# Side-chain substitutions in a nanobody designed against a Curtissbacteria peptidase-domain protein

The target was a peptidase S24/S26A/S26B/S26C domain-containing protein from Candidatus Curtissbacteria, possibly one domain of a longer chain. The binder was a 117-residue nanobody.

Target sequence: MRLLPFSRFIVHEHSMIPAYKPGDHVLTFNWSLPRVGDVVVFMQQGKSFIKRIEKVENGEVFISGDNKKESAKFSPIDQKDIIGKVIFRY

Starting nanobody: QWQLVESGGGLVQAGGSLRLSCTASGFSLSNHHSGWYRQTAGNEREWVAFIISVGIKLYADSVKGRFTISRDNAKNTVYLQMNSLKPEDTAVYYCAAQNADTWEESWGQGTPVTVSS

Co-folded model of the target and the binder:
Amino acid sequence: MRLLPFSRFIVHEHSMIPAYKPGDHVLTFNWSLPRVGDVVVFMQQGKSFIKRIEKVENGEVFISGDNKKESAKFSPIDQKDIIGKVIFRY
Amino acid sequence: QWQLVESGGGLVQAGGSLRLSCTASGFSLSNHHSGWYRQTAGNEREWVAFIISVGIKLYADSVKGRFTISRDNAKNTVYLQMNSLKPEDTAVYYCAAQNADTWEESWGQGTPVTVSS
């Protein structure tokens, strides 16, 4: 057996405007290491989110939305909560 | 019958080259994500290279710069050009494809590659 490492998601949030808008479909590659600048999809409480990696430090991945109207601090996540890196927008 | 058939494996000396081919029948690779895995004795399969339906190519760090994936949609074939081969590349190489819309997966039977020192 082997699962191919791709997943498809629909963007519902506004945090990644202008790069990603509600209604966009994205394809993720699920076997990449997290790197600064990557856009990732991750899971929290059964819901998926799309954000950009700002910093990776001591196993913590600090993320933010591209929408500059947000002033929130980076919200670190565990690397294992990342589903994958966005590689294509439809 | 829908299937993937690999070819091009064999015995080669370190530093040499091989080209693997994987031809699909019964479906079109143009709307599939496809690529190559390999498996060494006693280990799980590891990914080598993928080409997604829209043509973006992905490589494992261990092969980057040495291997090249490509697809010929007219021949319904995905290729893996393997250059500068090392004994560590010895494995059974498997072709796989996934329909980009339905996510159905297909796998080949594997083609063995042996790189002698």

The site was largely hydrophobic, comprising target F6, S7, R8, L27, F29, I87 and F88 in strands and L4, P5 and W31 in loops. Numbering is sequential along each chain and follows no antibody scheme.

Each step made substitutions in the best nanobody so far, called the reference, and was compared with it. However reasonable they appear, the structures and effects on binding were computed, not measured.

1. L58I in CDR2, with Q98Y and E105D in CDR3, was computed to be favorable. Isoleucine 58 kept the leucine's contact with target F29 but left F6, while position 98 moved from target L4 to P5, whose ring suits an aromatic partner. The shorter D105 gave up packing on target L3 and L4 and a hydrogen bond to the L4 backbone. The tyrosine may have outweighed these losses, but its effect was not isolated. All three substitutions were carried forward.

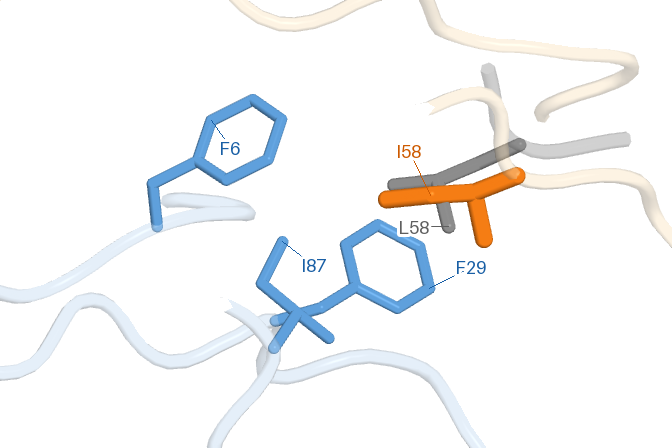
L58I beside target F6, F29 and I87, with the old side chain gray, the new one orange and target residues blue. Throughout, dashed lines are the polar contacts of just the one model drawn; the description keeps to bonds found in a majority of the models.

2. Combining the reversions I58L and Y98Q with D105S was predicted to diminish binding. L58 reached target F6 and I87 as well as F29, Q98 returned from target P5 to L4, and S105 only grazed the target. Elsewhere, binder R45 approached the like-charged target R2, and contacts with target W31 and R8 were lost, perhaps offsetting the leucine's broader packing. The reference was retained.

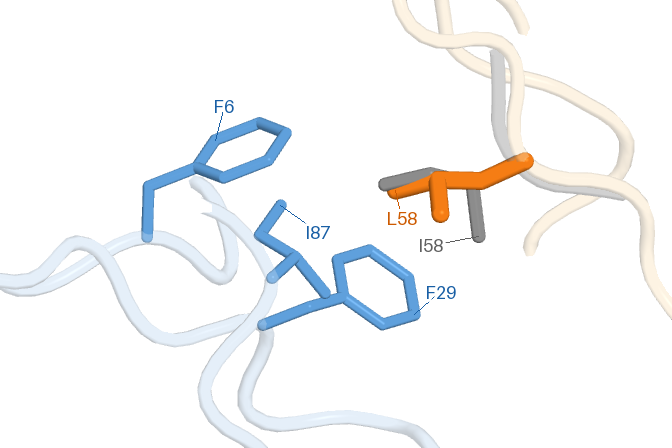
I58L with target F6, F29 and I87.

3. S34T in CDR1, V54A in CDR2 and N99D in CDR3 were together predicted to boost binding. Positions 34 and 99 had no persistent target contact before or after, and alanine still met target F88. Binder I52 replaced I56 against that ring, suggesting a subtle resettling of CDR2, although the contacts offered no clear explanation. This variant became the reference.

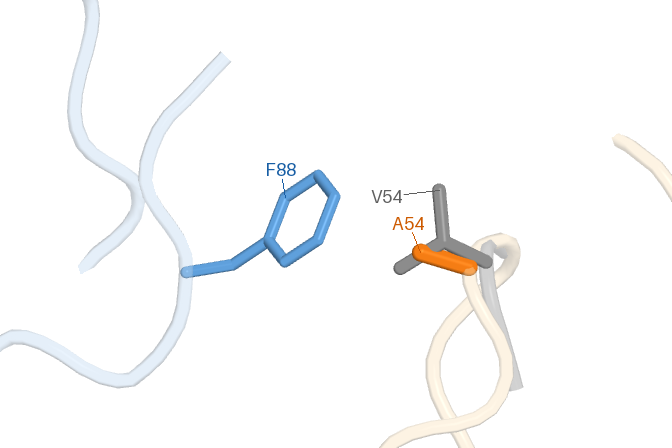
V54A next to target F88.

4. H33L in CDR1, with I52H and I58Y, was computed to be strongly unfavorable. In the reference, H33 touched target F6, I52 lay among target F6, L27, I87 and F88, and I58 rested on target F29 and I87. The variant could not be placed reliably, possibly because this nonpolar cluster accommodated a polar histidine or bulky tyrosine poorly.

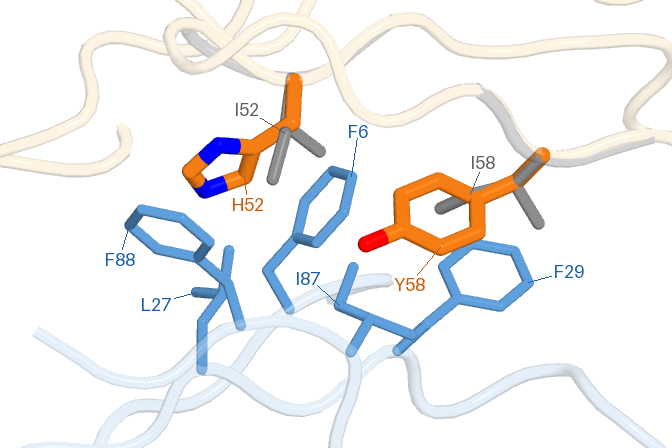
I52H and I58Y, overlaid on the reference pose, among target F6, L27, F29, I87 and F88.

5. F50V in CDR2, A54V and W103V in CDR3 were predicted to diminish binding greatly. V50 kept target F6 and F29 but lost P5, and V54 stayed on target F88. Whereas W103 had spanned target L4, F6, S7 and R8, valine reached only L4. A new salt bridge between binder D101 and target R8 apparently could not replace the lost aromatic surface.

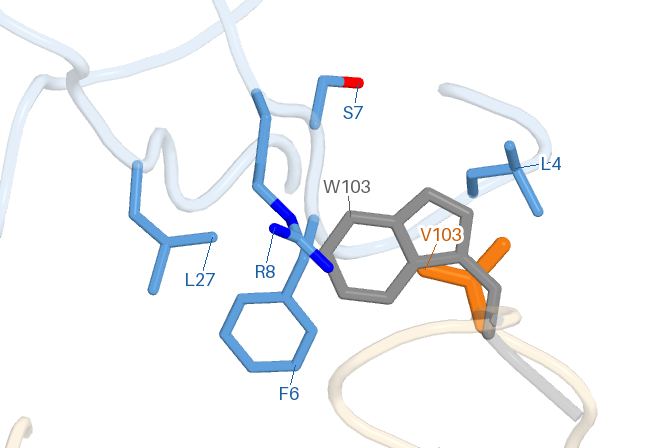
W103V with target L4, F6, S7, R8 and L27.

6. On its own, I58Y was computed to be highly unfavorable. The isoleucine had packed against target F29 and I87, whereas tyrosine gave no dependable model of the complex. Its long, hydroxyl-tipped ring probably fitted this space poorly, and this substitution alone could have accounted for step 4.

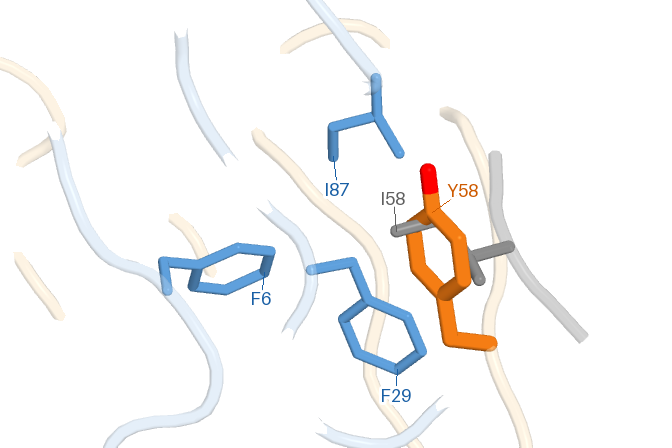
I58Y near target F6, F29 and I87.

7. Together, F50Y, I52P and W103S were predicted to diminish binding sharply, and no binding geometry emerged with confidence. All three original residues had converged on target F6. Serine removes most of tryptophan's surface and proline can distort a strand, either of which might have undermined that arrangement.

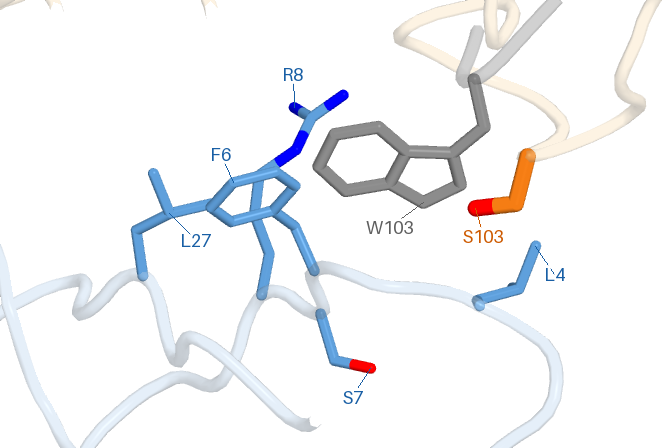
W103S beside target L4, F6, S7, R8 and L27.

8. The set F50G, I52V and Y98D was computed to be very unfavorable. It removed both binder rings that had contacted target P5 and shortened the side chain facing target L27, I87 and F88. Lost hydrophobic packing was a likely cause, although the new contacts were too uncertain to interpret.

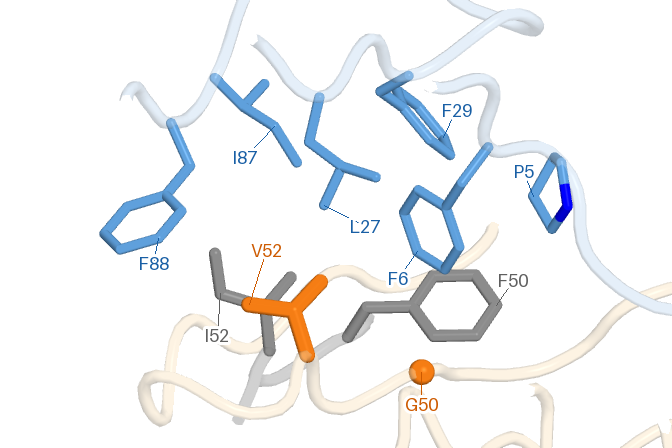
I52V and F50G among target P5, F6, L27, F29, I87 and F88.

9. With I52T, I58K and D99H, binding was predicted to diminish severely, and the nanobody had no well-defined placement. D99 had made no lasting target contact, but both isoleucines had covered the patch around target I87. Burying a hydroxyl and a charge there would presumably cost hydration with little return.

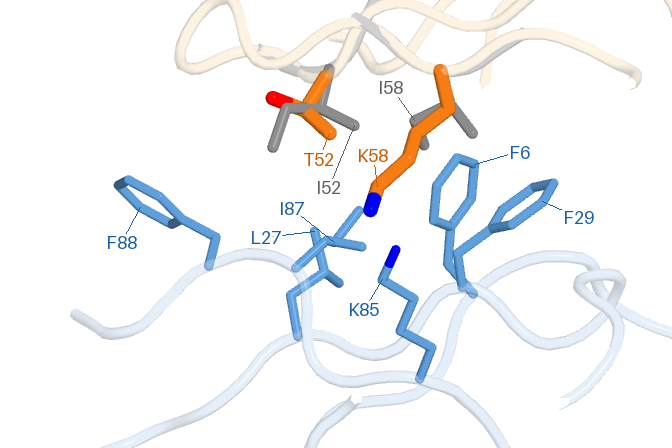
I52T and I58K, overlaid on the reference pose, with target F6, L27, F29, K85, I87 and F88.

10. H32S in CDR1, with I52T and I58N, was computed to be strongly unfavorable and gave no trustworthy complex. H32 had not steadily engaged the target, which pointed toward the two isoleucines. Even uncharged polar groups seemed poorly suited to the surface around target F29 and I87.

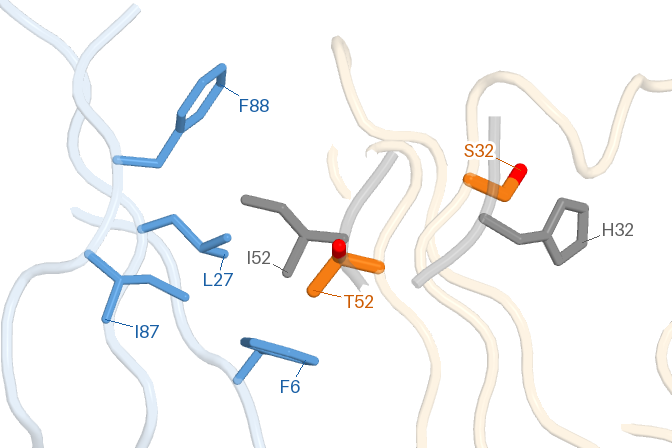
I52T and H32S, shown with target F6, L27, I87 and F88.

11. I52V and I56F in CDR2, with Y98R, were predicted to diminish binding greatly. I56 had only skimmed target I87 and F88, so phenylalanine added bulk beside the patch held by I52, while arginine replaced the ring on target P5 with a flexible cation. Without a reliable model, the cause remained unresolved.

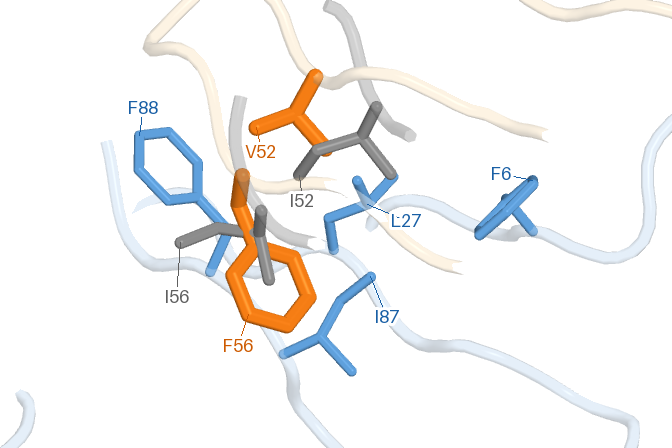
I52V and I56F near target F6, L27, I87 and F88.

12. The single substitution F50Y was computed to be unfavorable. Tyrosine preserved the contacts with target P5, F6 and F29, but binder W103 lost target L4. The added hydroxyl may have been awkward to bury in these nonpolar surroundings, disturbing nearby packing.

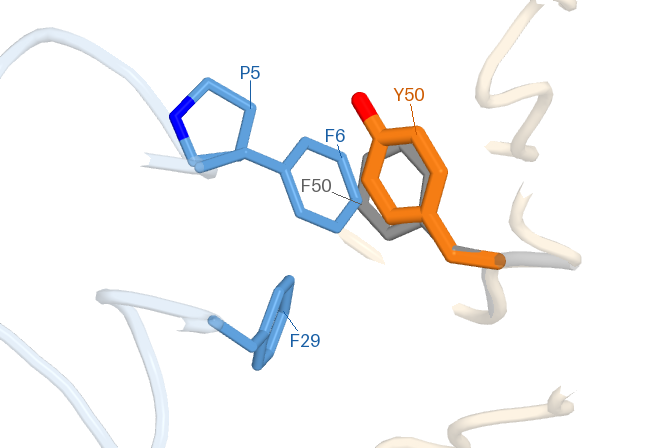
F50Y against target P5, F6 and F29.

13. A54W, I58L and the CDR3 substitution D101Q were predicted to diminish binding sharply. W54 reached target L27 as well as F88, L58 kept target F29 and I87, and Q101 preserved the hydrogen bond from its backbone to target R8. However, binder I52 lost target F88 to I56, and W103 lost target L4. The tryptophan may have crowded CDR2, though it was not tested alone.

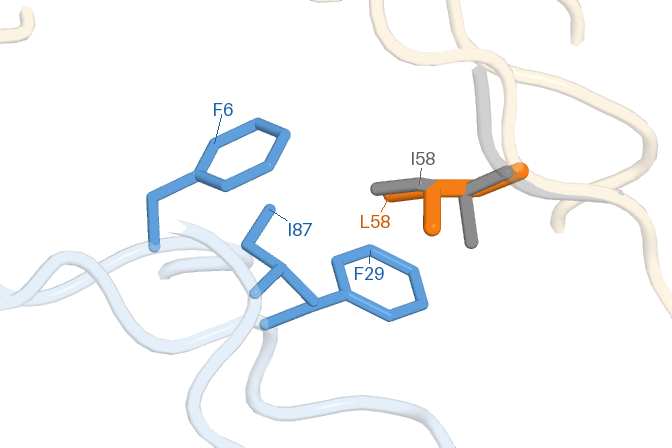
I58L alongside target F6, F29 and I87.

14. For A54V, I58Y and Y98Q, the computed effect was highly unfavorable. The earlier contacts with target F88, F29, I87 and P5 gave way to an uncertain placement. As in step 6, tyrosine at position 58 could have sufficed.

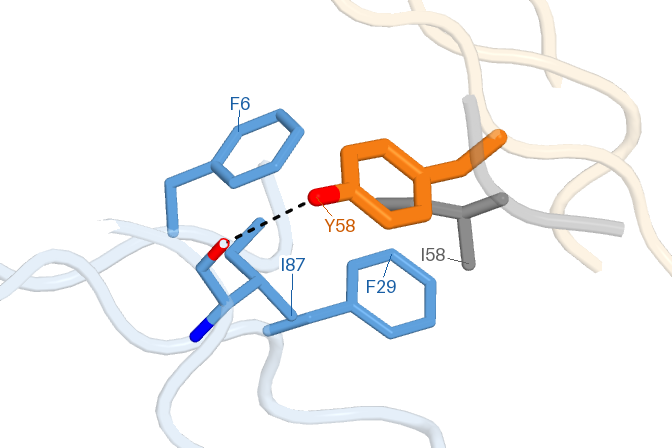
I58Y with target F6, F29 and I87.

15. D105T alone was predicted to boost binding. Neither residue contacted the target consistently, but binder Y98 now lay against target L4 as well as P5. The benefit was probably indirect, with the neutral, β-branched threonine perhaps helping to position CDR3. The substitution entered the reference.

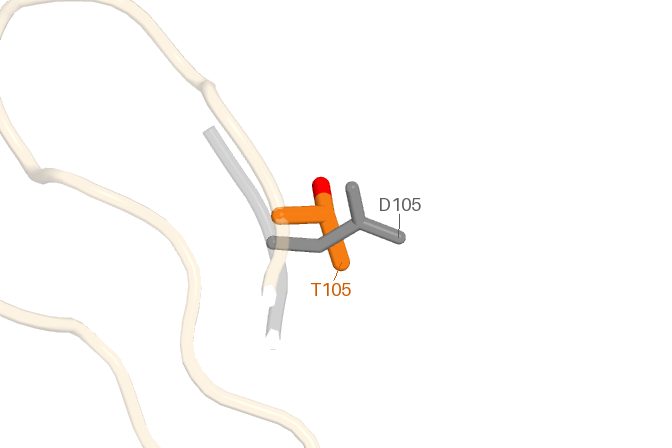
D105T, with no target residue near enough to be drawn.

16. F50M, I58Y and Y98F were computed to be very unfavorable, and the nanobody shifted on the site. M50 kept only target F6, Y58 exchanged target F29 for F6, and F98 lost its hold on target L4 and P5. Binder H33 left target F6 to hydrogen-bond with target Y90, apparently a poor trade for the original packing.

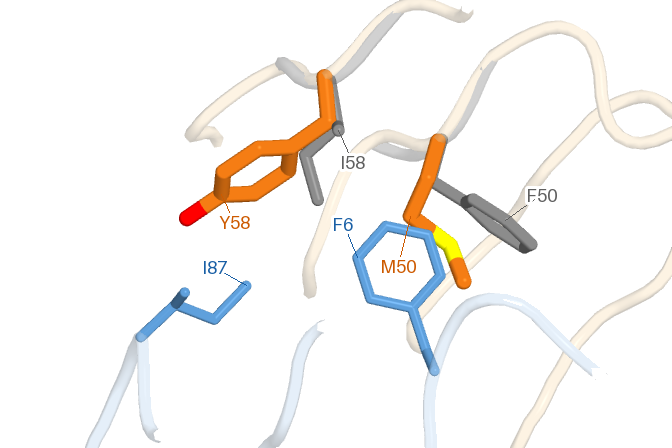
I58Y and F50M near target F6 and I87, with the reference overlaid on the variant's pose.

17. Introducing I56N, Y98F and D101T was predicted to diminish binding severely. N56 contacted target F88, and F98 lay on target P5 and F6 instead of L4 and P5. Position 101 lost its hydrogen bond to target R8. Because that bond came from the binder backbone, its loss suggested an altered CDR3 conformation.

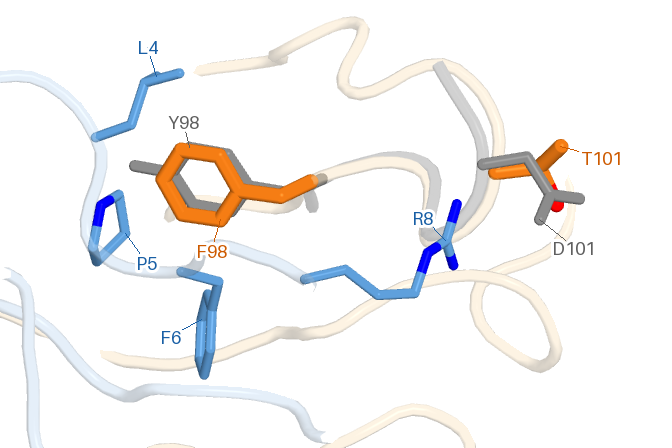
Y98F and D101T with target L4, P5, F6 and R8.

18. A54V, Y98Q and T105E, each restoring a starting residue, were computed to be strongly unfavorable. V54 stayed on target F88, Q98 kept target L4 but lost P5, and E105 regained target L3 and L4. Meanwhile, binder I52, I58 and W103 lost target F88, I87 and L4, respectively. Extra contact near the target's N-terminus seemingly did not compensate.

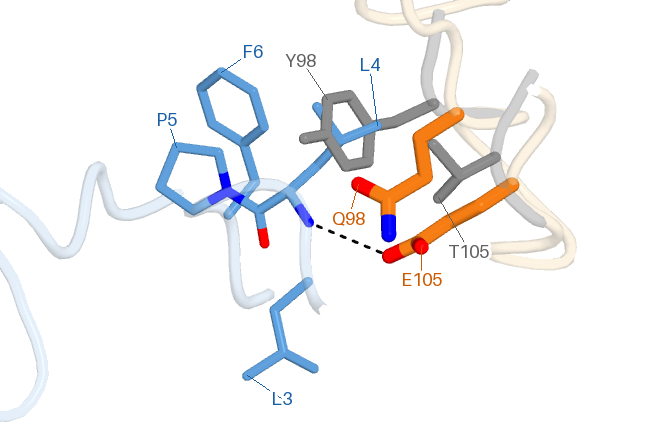
Y98Q and T105E beside target L3, L4, P5 and F6.

The best design was that of step 15, carrying S34T, V54A, L58I, Q98Y, N99D and E105T relative to the start. Together these were predicted to boost binding greatly, and the interface was modelled with confidence.

Final nanobody: QWQLVESGGGLVQAGGSLRLSCTASGFSLSNHHTGWYRQTAGNEREWVAFIISAGIKIYADSVKGRFTISRDNAKNTVYLQMNSLKPEDTAVYYCAAYDADTWETSWGQGTPVTVSS

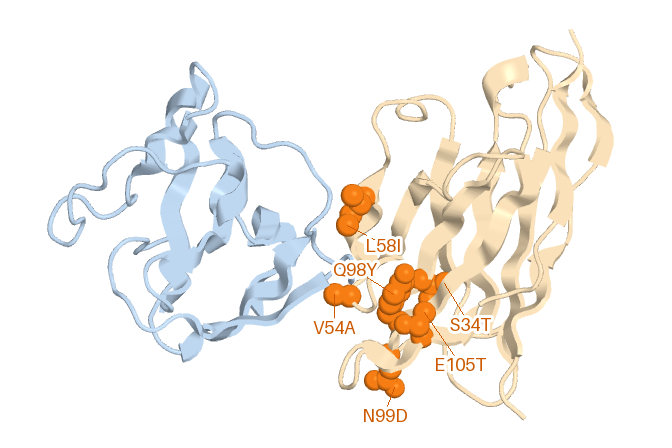
The final complex, with the target pale blue, the binder pale orange and side chains that differ from the start as orange spheres.

The predictions favored a closely fitted hydrophobic surface. In CDR2, this meant phenylalanine at 50 against target P5, F6 and F29, with isoleucines at 52 and 58 covering the cluster around target I87. In CDR3, it meant tyrosine at 98 on target L4 and P5, tryptophan at 103 across target L4 and F6 to R8, and backbone hydrogen bonds from 100 and 101 to target R8. Binder H33 on target F6, and framework Y37 and W47 around target W31, completed the interface. Threonine was preferred to aspartate at 105, and a small alanine at 54 sufficed beside target F88.

The predictions disfavored tyrosine at binder position 58 and, less severely, at 50. On the weaker evidence of combined substitutions, they also argued against polar residues at 52 and 58, smaller side chains at 50 and 103, and replacing Y98. Additional contacts were no advantage in themselves when the existing packing was disturbed.